The target was a DUF1871 domain-containing protein from Microbacterium.

Target sequence: MQTSSPPRSLSPAALRVRAILWEWDPIGVRDIGDGWPDDEYDDLIIPILEALASGPALDELAADLRTVIEVDYGLPSPDGCHDVAALLLRLGD

Starting nanobody (VHH), numbered sequentially rather than by an antibody scheme: QLQLVESGGGLVQAGGSMRLSCAASRNISLLVTGWHRQAPGKQRELVAKIFAKGTRYADSVKGRFTISRDNTKNTVYLQMNSLKVEDTAVYYCAAYDSSSREFYWGQGTQVTVSS

Co-folded model of the target and the binder:
């Protein structure tokens, strides 16, 4: 019932996740040009927040992020998974 | 290490419904998880999978089966509607372990659809 409303507003935590993912940009959408939609990674926000709530270890979260890129996107192993995982874990500080 | 426990199988009449559950030993919100099945004398086949960005179904179950998950309970579900005799099989939960880069499997649960 509640899911029919527009999902355009994000919580402060979700906005920080979005910013971290956009800066990481493992598929390279920022290089495509001005005006490209900045919501490319938005499908990952909720799953990441749910993962963070479980209290994961750094290496576990980094490996899970790598899996998303390799398996969900079908791309080579990205750079920066540990750095991104560390940034995400600090959101729960 | 990842552990998976299926439940919910049993005997059901054709046209009926059944829900399978798979409880995981860790959070699965970023993992690939899903269901496969194996009928006697046949190869194991994909039924449905769920991953961070979406879901995928075998053509034979599309529109009748729904995969979902509750990440707060580390549980994946398979809702099976409009069941047919040919859906009779052992159903296995599977999940991808990011650390080992291998799939892990549950023990399986028998689903029997009688006419």
């Amino acid at each position: 019932m509640q899911t029919s409303s527009p999902p355009r507003s994000l919580s402060p935590a979700a906005l920080r996740v979005r910013a971290i993912l956009w800066e990481w940009d493992p598929i390279g959408v920022r290089d495509i040009g001005d005006g490209w939609p900045d919501d490319e990674y938005d499908d990952l926000i909720i799953p990441i927040l749910e993962a963070l709530a479980s209290g994961p270890a750094l290496d576990e979260l980094a490996a899970d992020l790598r899996t998303v890129i390799e398996v969900d996107y079908g791309l080579p192993s990205p750079d920066g998974c540990h750095d991104v995982a560390a940034l995400l874990l600090r959101l729960g500080d | 290490q990842l552990q998976l426990v299926e439940s919910g199988g049993g005997l059901v009449q054709a046209g009926g419904s059944m829900r399978l559950s798979c409880a995981a030993s860790r959070n699965i919100s970023l993992l690939v998880t899903g269901w496969h099945r194996q009928a006697p004398g046949k190869q194991r086949e994909l039924v449905a999978k769920i991953f961070a960005k979406g879901t995928r179904y075998a053509d034979s179950v599309k529109g009748r089966f729904t995969i979902s998950r509750d990440n707060t309970k580390n549980t994946v579900y398979l809702q099976m509607n409009s069941l047919k005799v040919e859906d009779t099989a052992v159903y296995y939960c599977a999940a991808y372990d990011s650390s080992s880069r291998e799939f892990y499997w549950g023990q399986g649960t028998q689903v029997t659809v009688s006419s």

All structures and outcomes here came from computational prediction, and none was measured in an experiment.

Trial 1, N27T/F51D, was strongly disfavored by the calculation relative to the starting design. Binder N27 in CDR1 had rested against target S54, and binder F51 in CDR2 against target D72. The variant could not be placed reliably on the target. An aspartate beside D72 may have caused charge repulsion, but the effects of the two mutations could not be separated.

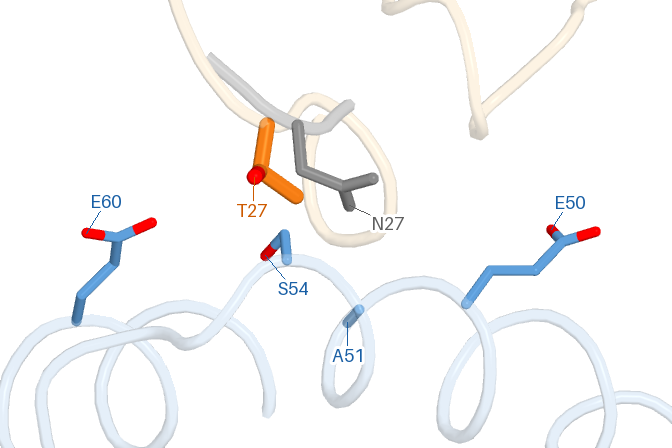
N27T overlaid on the earlier pose near target E50, A51 and S54, with the old side chain gray, the new one orange and target residues blue. These views use one predicted model apiece and draw its polar contacts as dashes; the text goes by what most predictions agree on, which may be fewer bonds.

Trial 2, N27W/L30R, came out far behind in the prediction. Binder L30 in CDR1 had nestled among target P47, I48, A51, D64 and V68, a mostly nonpolar patch formed by helices. No dependable binding mode emerged. Burying arginine there was probably costly, although the bulky tryptophan may also have contributed.

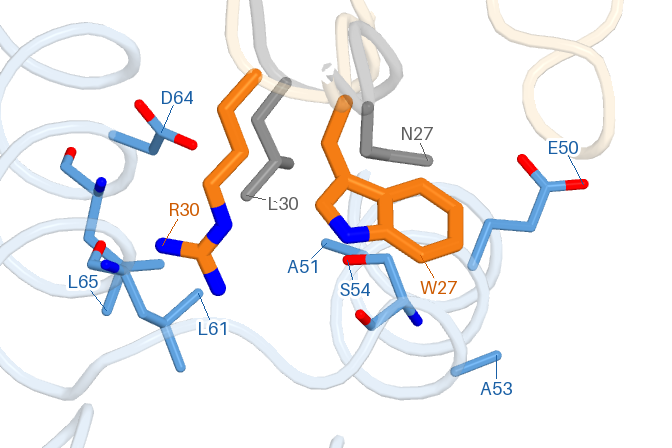
N27W/L30R overlaid on the earlier pose, with target A51, S54, L61 and D64.

In trial 3, A52V was predicted to bind more tightly. Binder A52 in CDR2 had offered only a backbone hydrogen bond to target D72. Valine kept that bond and added packing against target L44 and D72. Neighboring binder K53 lost its contact with L44 and its hydrogen bond to target Y73, but the extra nonpolar surface apparently outweighed this. A52V was carried forward.

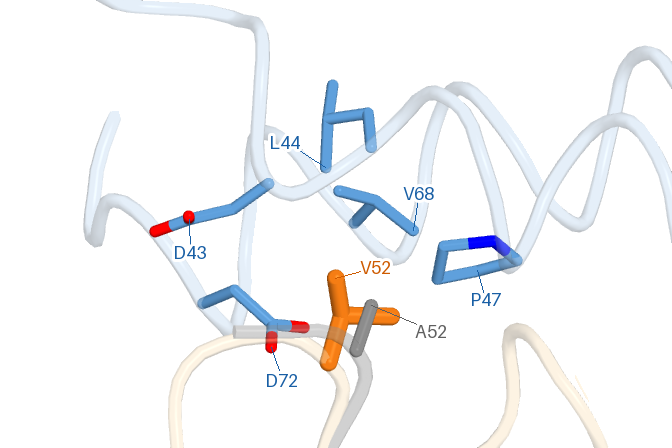
A52V with target D43, L44, P47 and D72.

Trial 4 introduced L30I, and the predicted effect was strongly negative against the best design so far. Leucine had fitted the patch around target I48 and V68, whereas its isomer gave no reliable complex. Isoleucine is similarly hydrophobic but branches closer to the backbone, which suggests that shape mattered here.

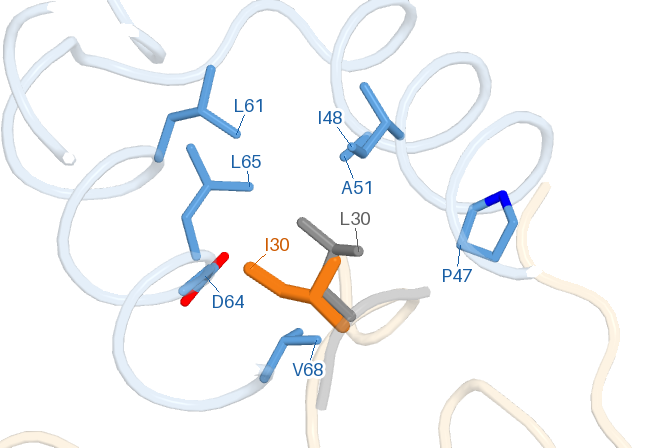
L30I placed on the earlier pose among target P47, I48, A51, D64 and V68.

Trial 5, L31H, was disfavored by the calculation. Binder L31 in CDR1 had only grazed target D64, and histidine formed a hydrogen bond to it. Meanwhile, binder R26 lost its salt bridge to D64 and its packing against target E60. The new bond seems to have come at the expense of more useful interactions.

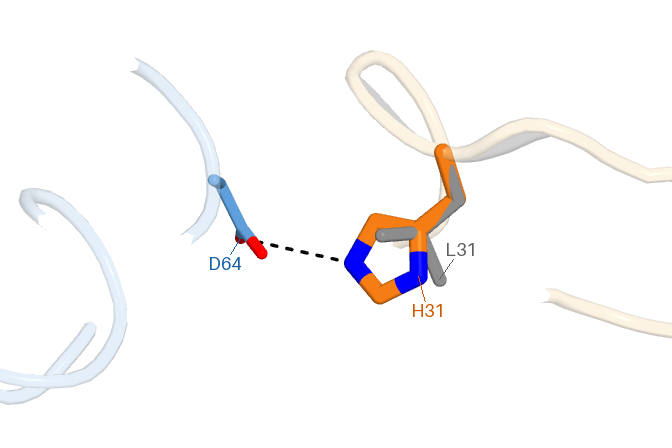
L31H beside target D64.

In trial 6, S29Y/S99Y was predicted to bind much more weakly. Binder S29 in CDR1 had sat against target P47 and hydrogen-bonded to the backbone of P47 and A51. Tyrosine gave this up to lie against target E50. In CDR3, binder position 99 made only glancing contact with target A63 before and after. The lost serine bonds are the likelier cause, though neither mutation was tested alone.

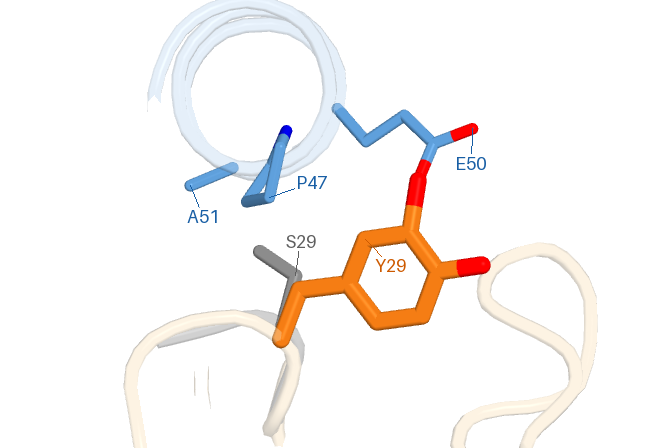
S29Y with target P47, E50 and A51.

Trial 7, R26K, fell far behind in the prediction. Binder R26 in CDR1 had formed salt bridges with both target E60 and D64, and the lysine variant had no trustworthy placement. Lysine keeps the charge, but it probably could not span two carboxylates as arginine's broad guanidinium group did.

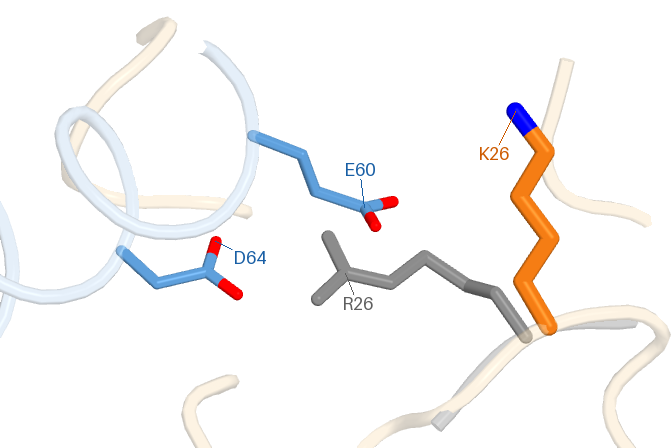
R26K superimposed on the earlier pose beside target E60 and D64.

For F51L in trial 8, the predicted effect was about neutral. Leucine leaned on target D72 just as phenylalanine had, suggesting that the aromatic ring offered nothing special beside this acidic residue. The best design so far kept F51.

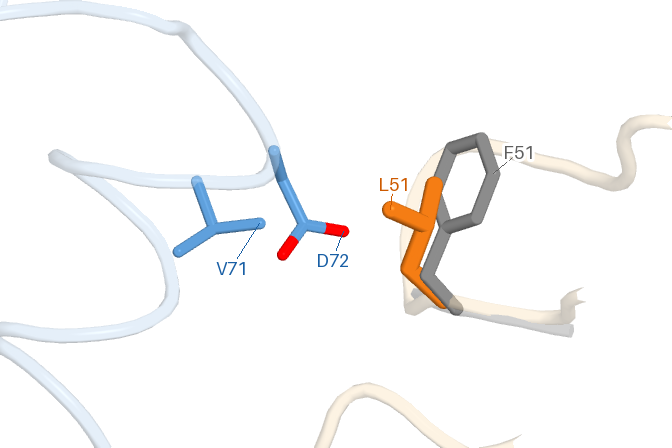
F51L with target V71 and D72.

The calculation strongly disfavored S98Y in trial 9. Binder S98 in CDR3 had touched target A63 and D64, hydrogen-bonded to D64 and T67, and made a backbone hydrogen bond to R66. With tyrosine, no convincing complex was found. A large ring probably could not fit where the small hydroxyl had tucked against the helix.

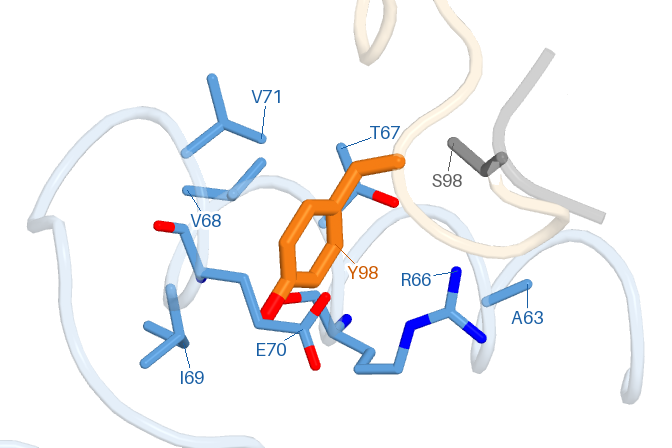
S98Y overlaid on the earlier pose near target A63, R66, T67 and E70.

Trial 10, R101N, had a large negative predicted effect. Binder R101 in CDR3 had formed a salt bridge with target E70 and lain against target R66 despite their like charges. The variant's position on the target was uncertain. Short, neutral asparagine would be expected to lose both the reach and the ion pair.

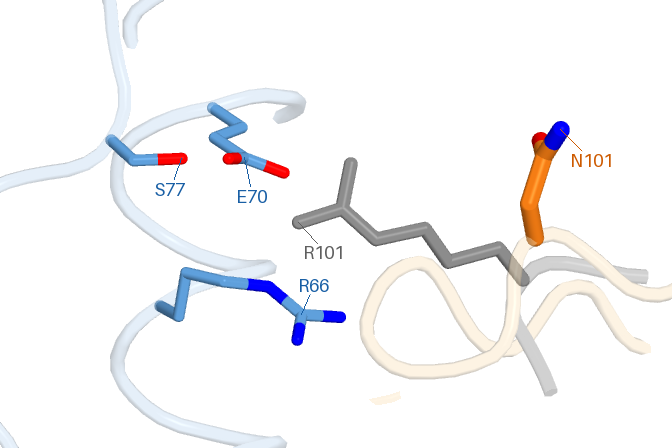
R101N placed on the earlier pose with target R66, E70 and S77.

In trial 11, R101K was predicted to bind more weakly. Lysine only brushed target E70, losing the salt bridge and the packing against target R66. Nearby, binder Y96 lost contact with target T67. Binder S98 traded its packing on target A63 and hydrogen bond to D64 for a bond to the A63 backbone and packing on T67. The penalty was smaller than with asparagine, so positive charge may have supplied part of what arginine offered.

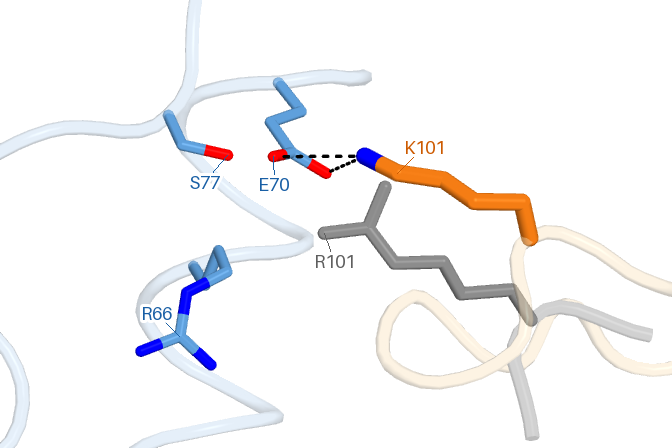
R101K with target R66, E70 and S77.

Trial 12, E102R, came out far behind in the prediction. Binder E102 in CDR3 had made no consistent contact with the target, yet reversing its charge left no reliable binding mode. The contacts did not explain this result.

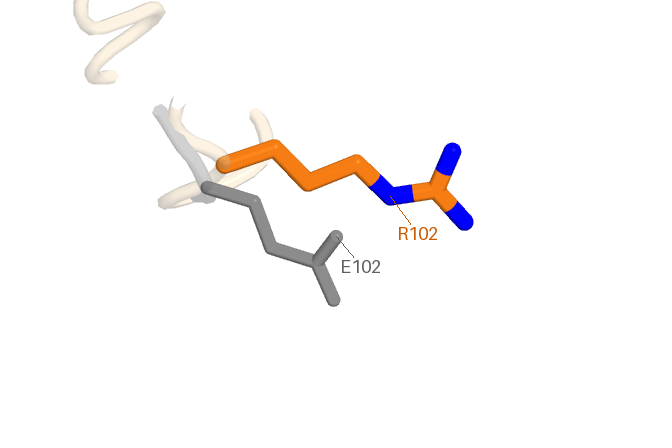
E102R overlaid on the earlier pose, with no target residue close enough to draw.

Trial 13, T33S/F51G, was favored by the calculation. Binder position 33 in CDR1 had no stable target contact with either residue, while glycine at 51 gave up most of the contact with target D72. Elsewhere, binder Y96 gained packing against target V71, and binder S29 lost its hydrogen bond to the backbone of target A51. Removing bulk may have let the loops settle differently, but neither mutation could be credited alone. Both joined A52V in the best design so far.

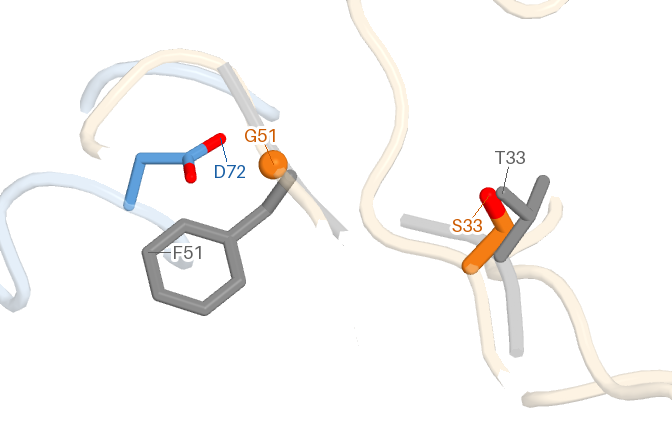
T33S/F51G with target D72.

In trial 14, R101W was predicted to bind far more weakly. Arginine had still been paired with target E70 and resting on R66, and tryptophan yielded no dependable complex. Together with the asparagine and lysine results, this suggested that neither bulk nor charge alone could replace arginine.

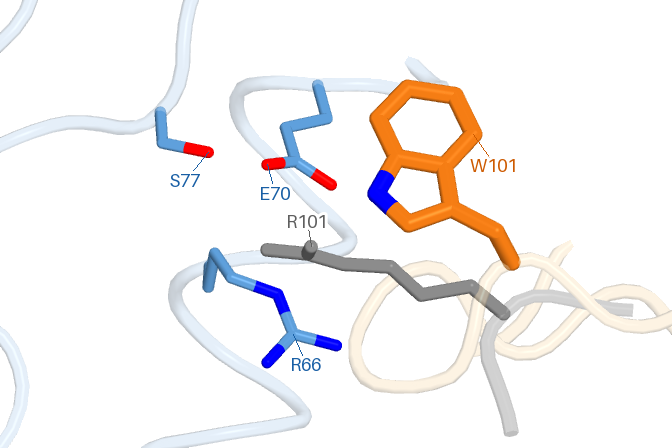
R101W superimposed on the earlier pose near target R66, E70 and S77.

The predicted effect of V32Y, trial 15, was strongly negative. Binder V32 in CDR1 had made a compact hydrophobic contact with target V71. The tyrosine variant could not be positioned with confidence, plausibly because its ring crowded that end of the target helix.

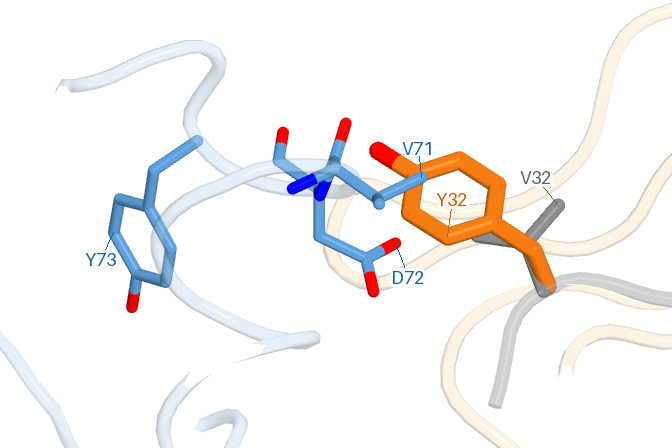
V32Y placed on the earlier pose beside target V71, D72 and Y73.

Trial 16, F103Y, came out ahead in the prediction. Binder F103 in CDR3 had lacked any persistent target contact, and tyrosine just reached target V71. The added hydroxyl may have suited the partly exposed rim of the interface, though so light a contact explained little. F103Y was carried forward.

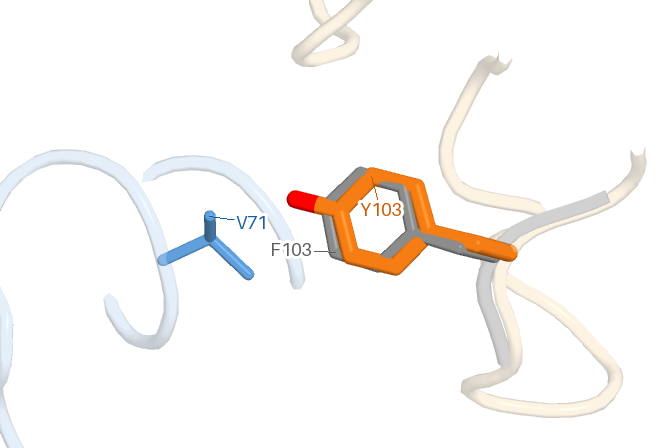
F103Y beside target V71.

Trial 17, L31H/S100T, was heavily disfavored by the calculation. In the best design so far, binder L31 now lay against target D64 and T67, and histidine replaced that packing with a hydrogen bond to D64. Binder position 100 in CDR3 made no lasting contact either way. Leucine may have had more to lose than in trial 5, but S100T could also have added to the penalty.

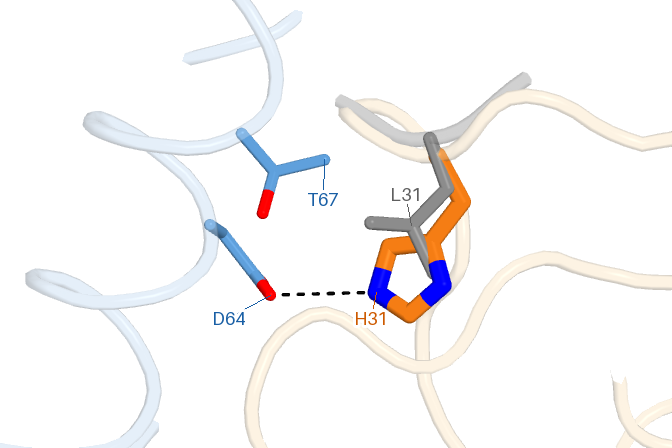
L31H with target D64 and T67.

In trial 18, L30Y was predicted to bind much more weakly. Leucine had remained seated among target P47, I48, A51, D64 and V68, and tyrosine left the complex poorly defined. Its longer, rigid side chain and polar tip probably did not suit that enclosed space.

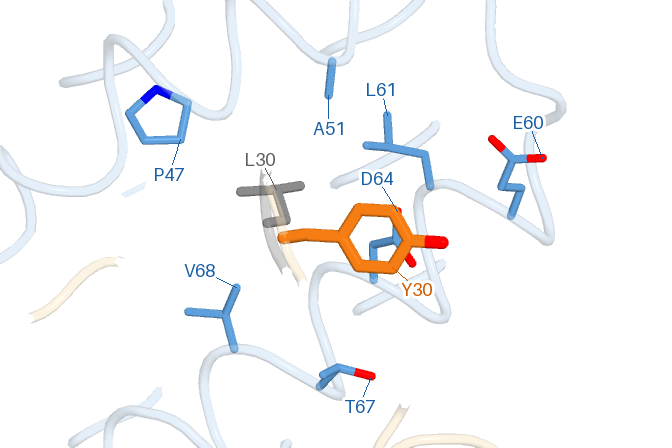
L30Y overlaid on the earlier pose near target P47, A51, D64 and V68.

Trial 19, L30V, landed far behind in the prediction and gave no reliable placement. Valine is shorter than leucine and branches near the backbone, so it likely failed to fill the space around target I48 and V68. Smaller, larger and isomeric replacements all pointed to a close fit for leucine.

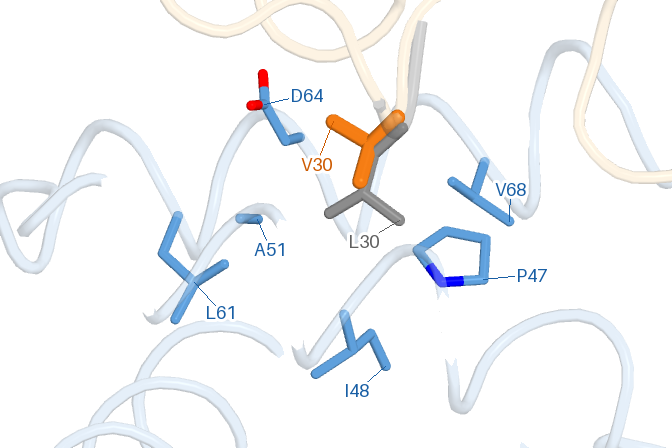
L30V superimposed on the earlier pose among target P47, I48, A51, D64 and V68.

The best design overall was the one from trial 16, carrying T33S/F51G/A52V/F103Y. It came out far ahead of the start in the prediction, with a confidently modelled interface.

Final sequence: QLQLVESGGGLVQAGGSMRLSCAASRNISLLVSGWHRQAPGKQRELVAKIGVKGTRYADSVKGRFTISRDNTKNTVYLQMNSLKVEDTAVYYCAAYDSSSREYYWGQGTQVTVSS

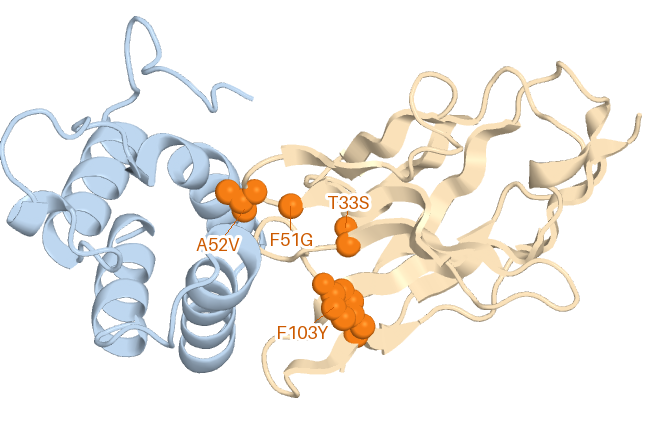
The whole final complex, with the target pale blue, the binder pale orange and the side chains that differ from the start as orange spheres.

Against this target, the predictions favored a closely fitted nonpolar center flanked by charge pairs. The center called for leucine at binder position 30, facing target P47, I48, A51 and V68. It was supported by binder L31 against target D64 and T67, and by compact V32 against target V71. Arginine was preferred at binder 26 for target E60 and D64, and at binder 101 for target E70. Small serines at binder 29 and 98 suited close hydrogen bonding to the helices, although 29 was changed only as part of a pair.

In CDR2, the predictions favored valine at 52, which in the final model lay against target D43, L44 and P47 and kept its backbone bond to D72. Binder 51 needed no large side chain, with glycine favored alongside S33, and at the CDR3 rim tyrosine was preferred at 103. Binder K53 paired with target D43, framework N71 hydrogen-bonded to target E50, and binder Y96 covered target T67 and V71, but none of these was varied.

The predictions argued against aromatic bulk at binder 30, 32, 98 and 101, histidine at 31, and charge reversal at 102. They also disfavored the seemingly conservative L30I, L30V, R26K and R101K, so at those positions the exact side-chain shape appeared to matter along with hydrophobicity or charge.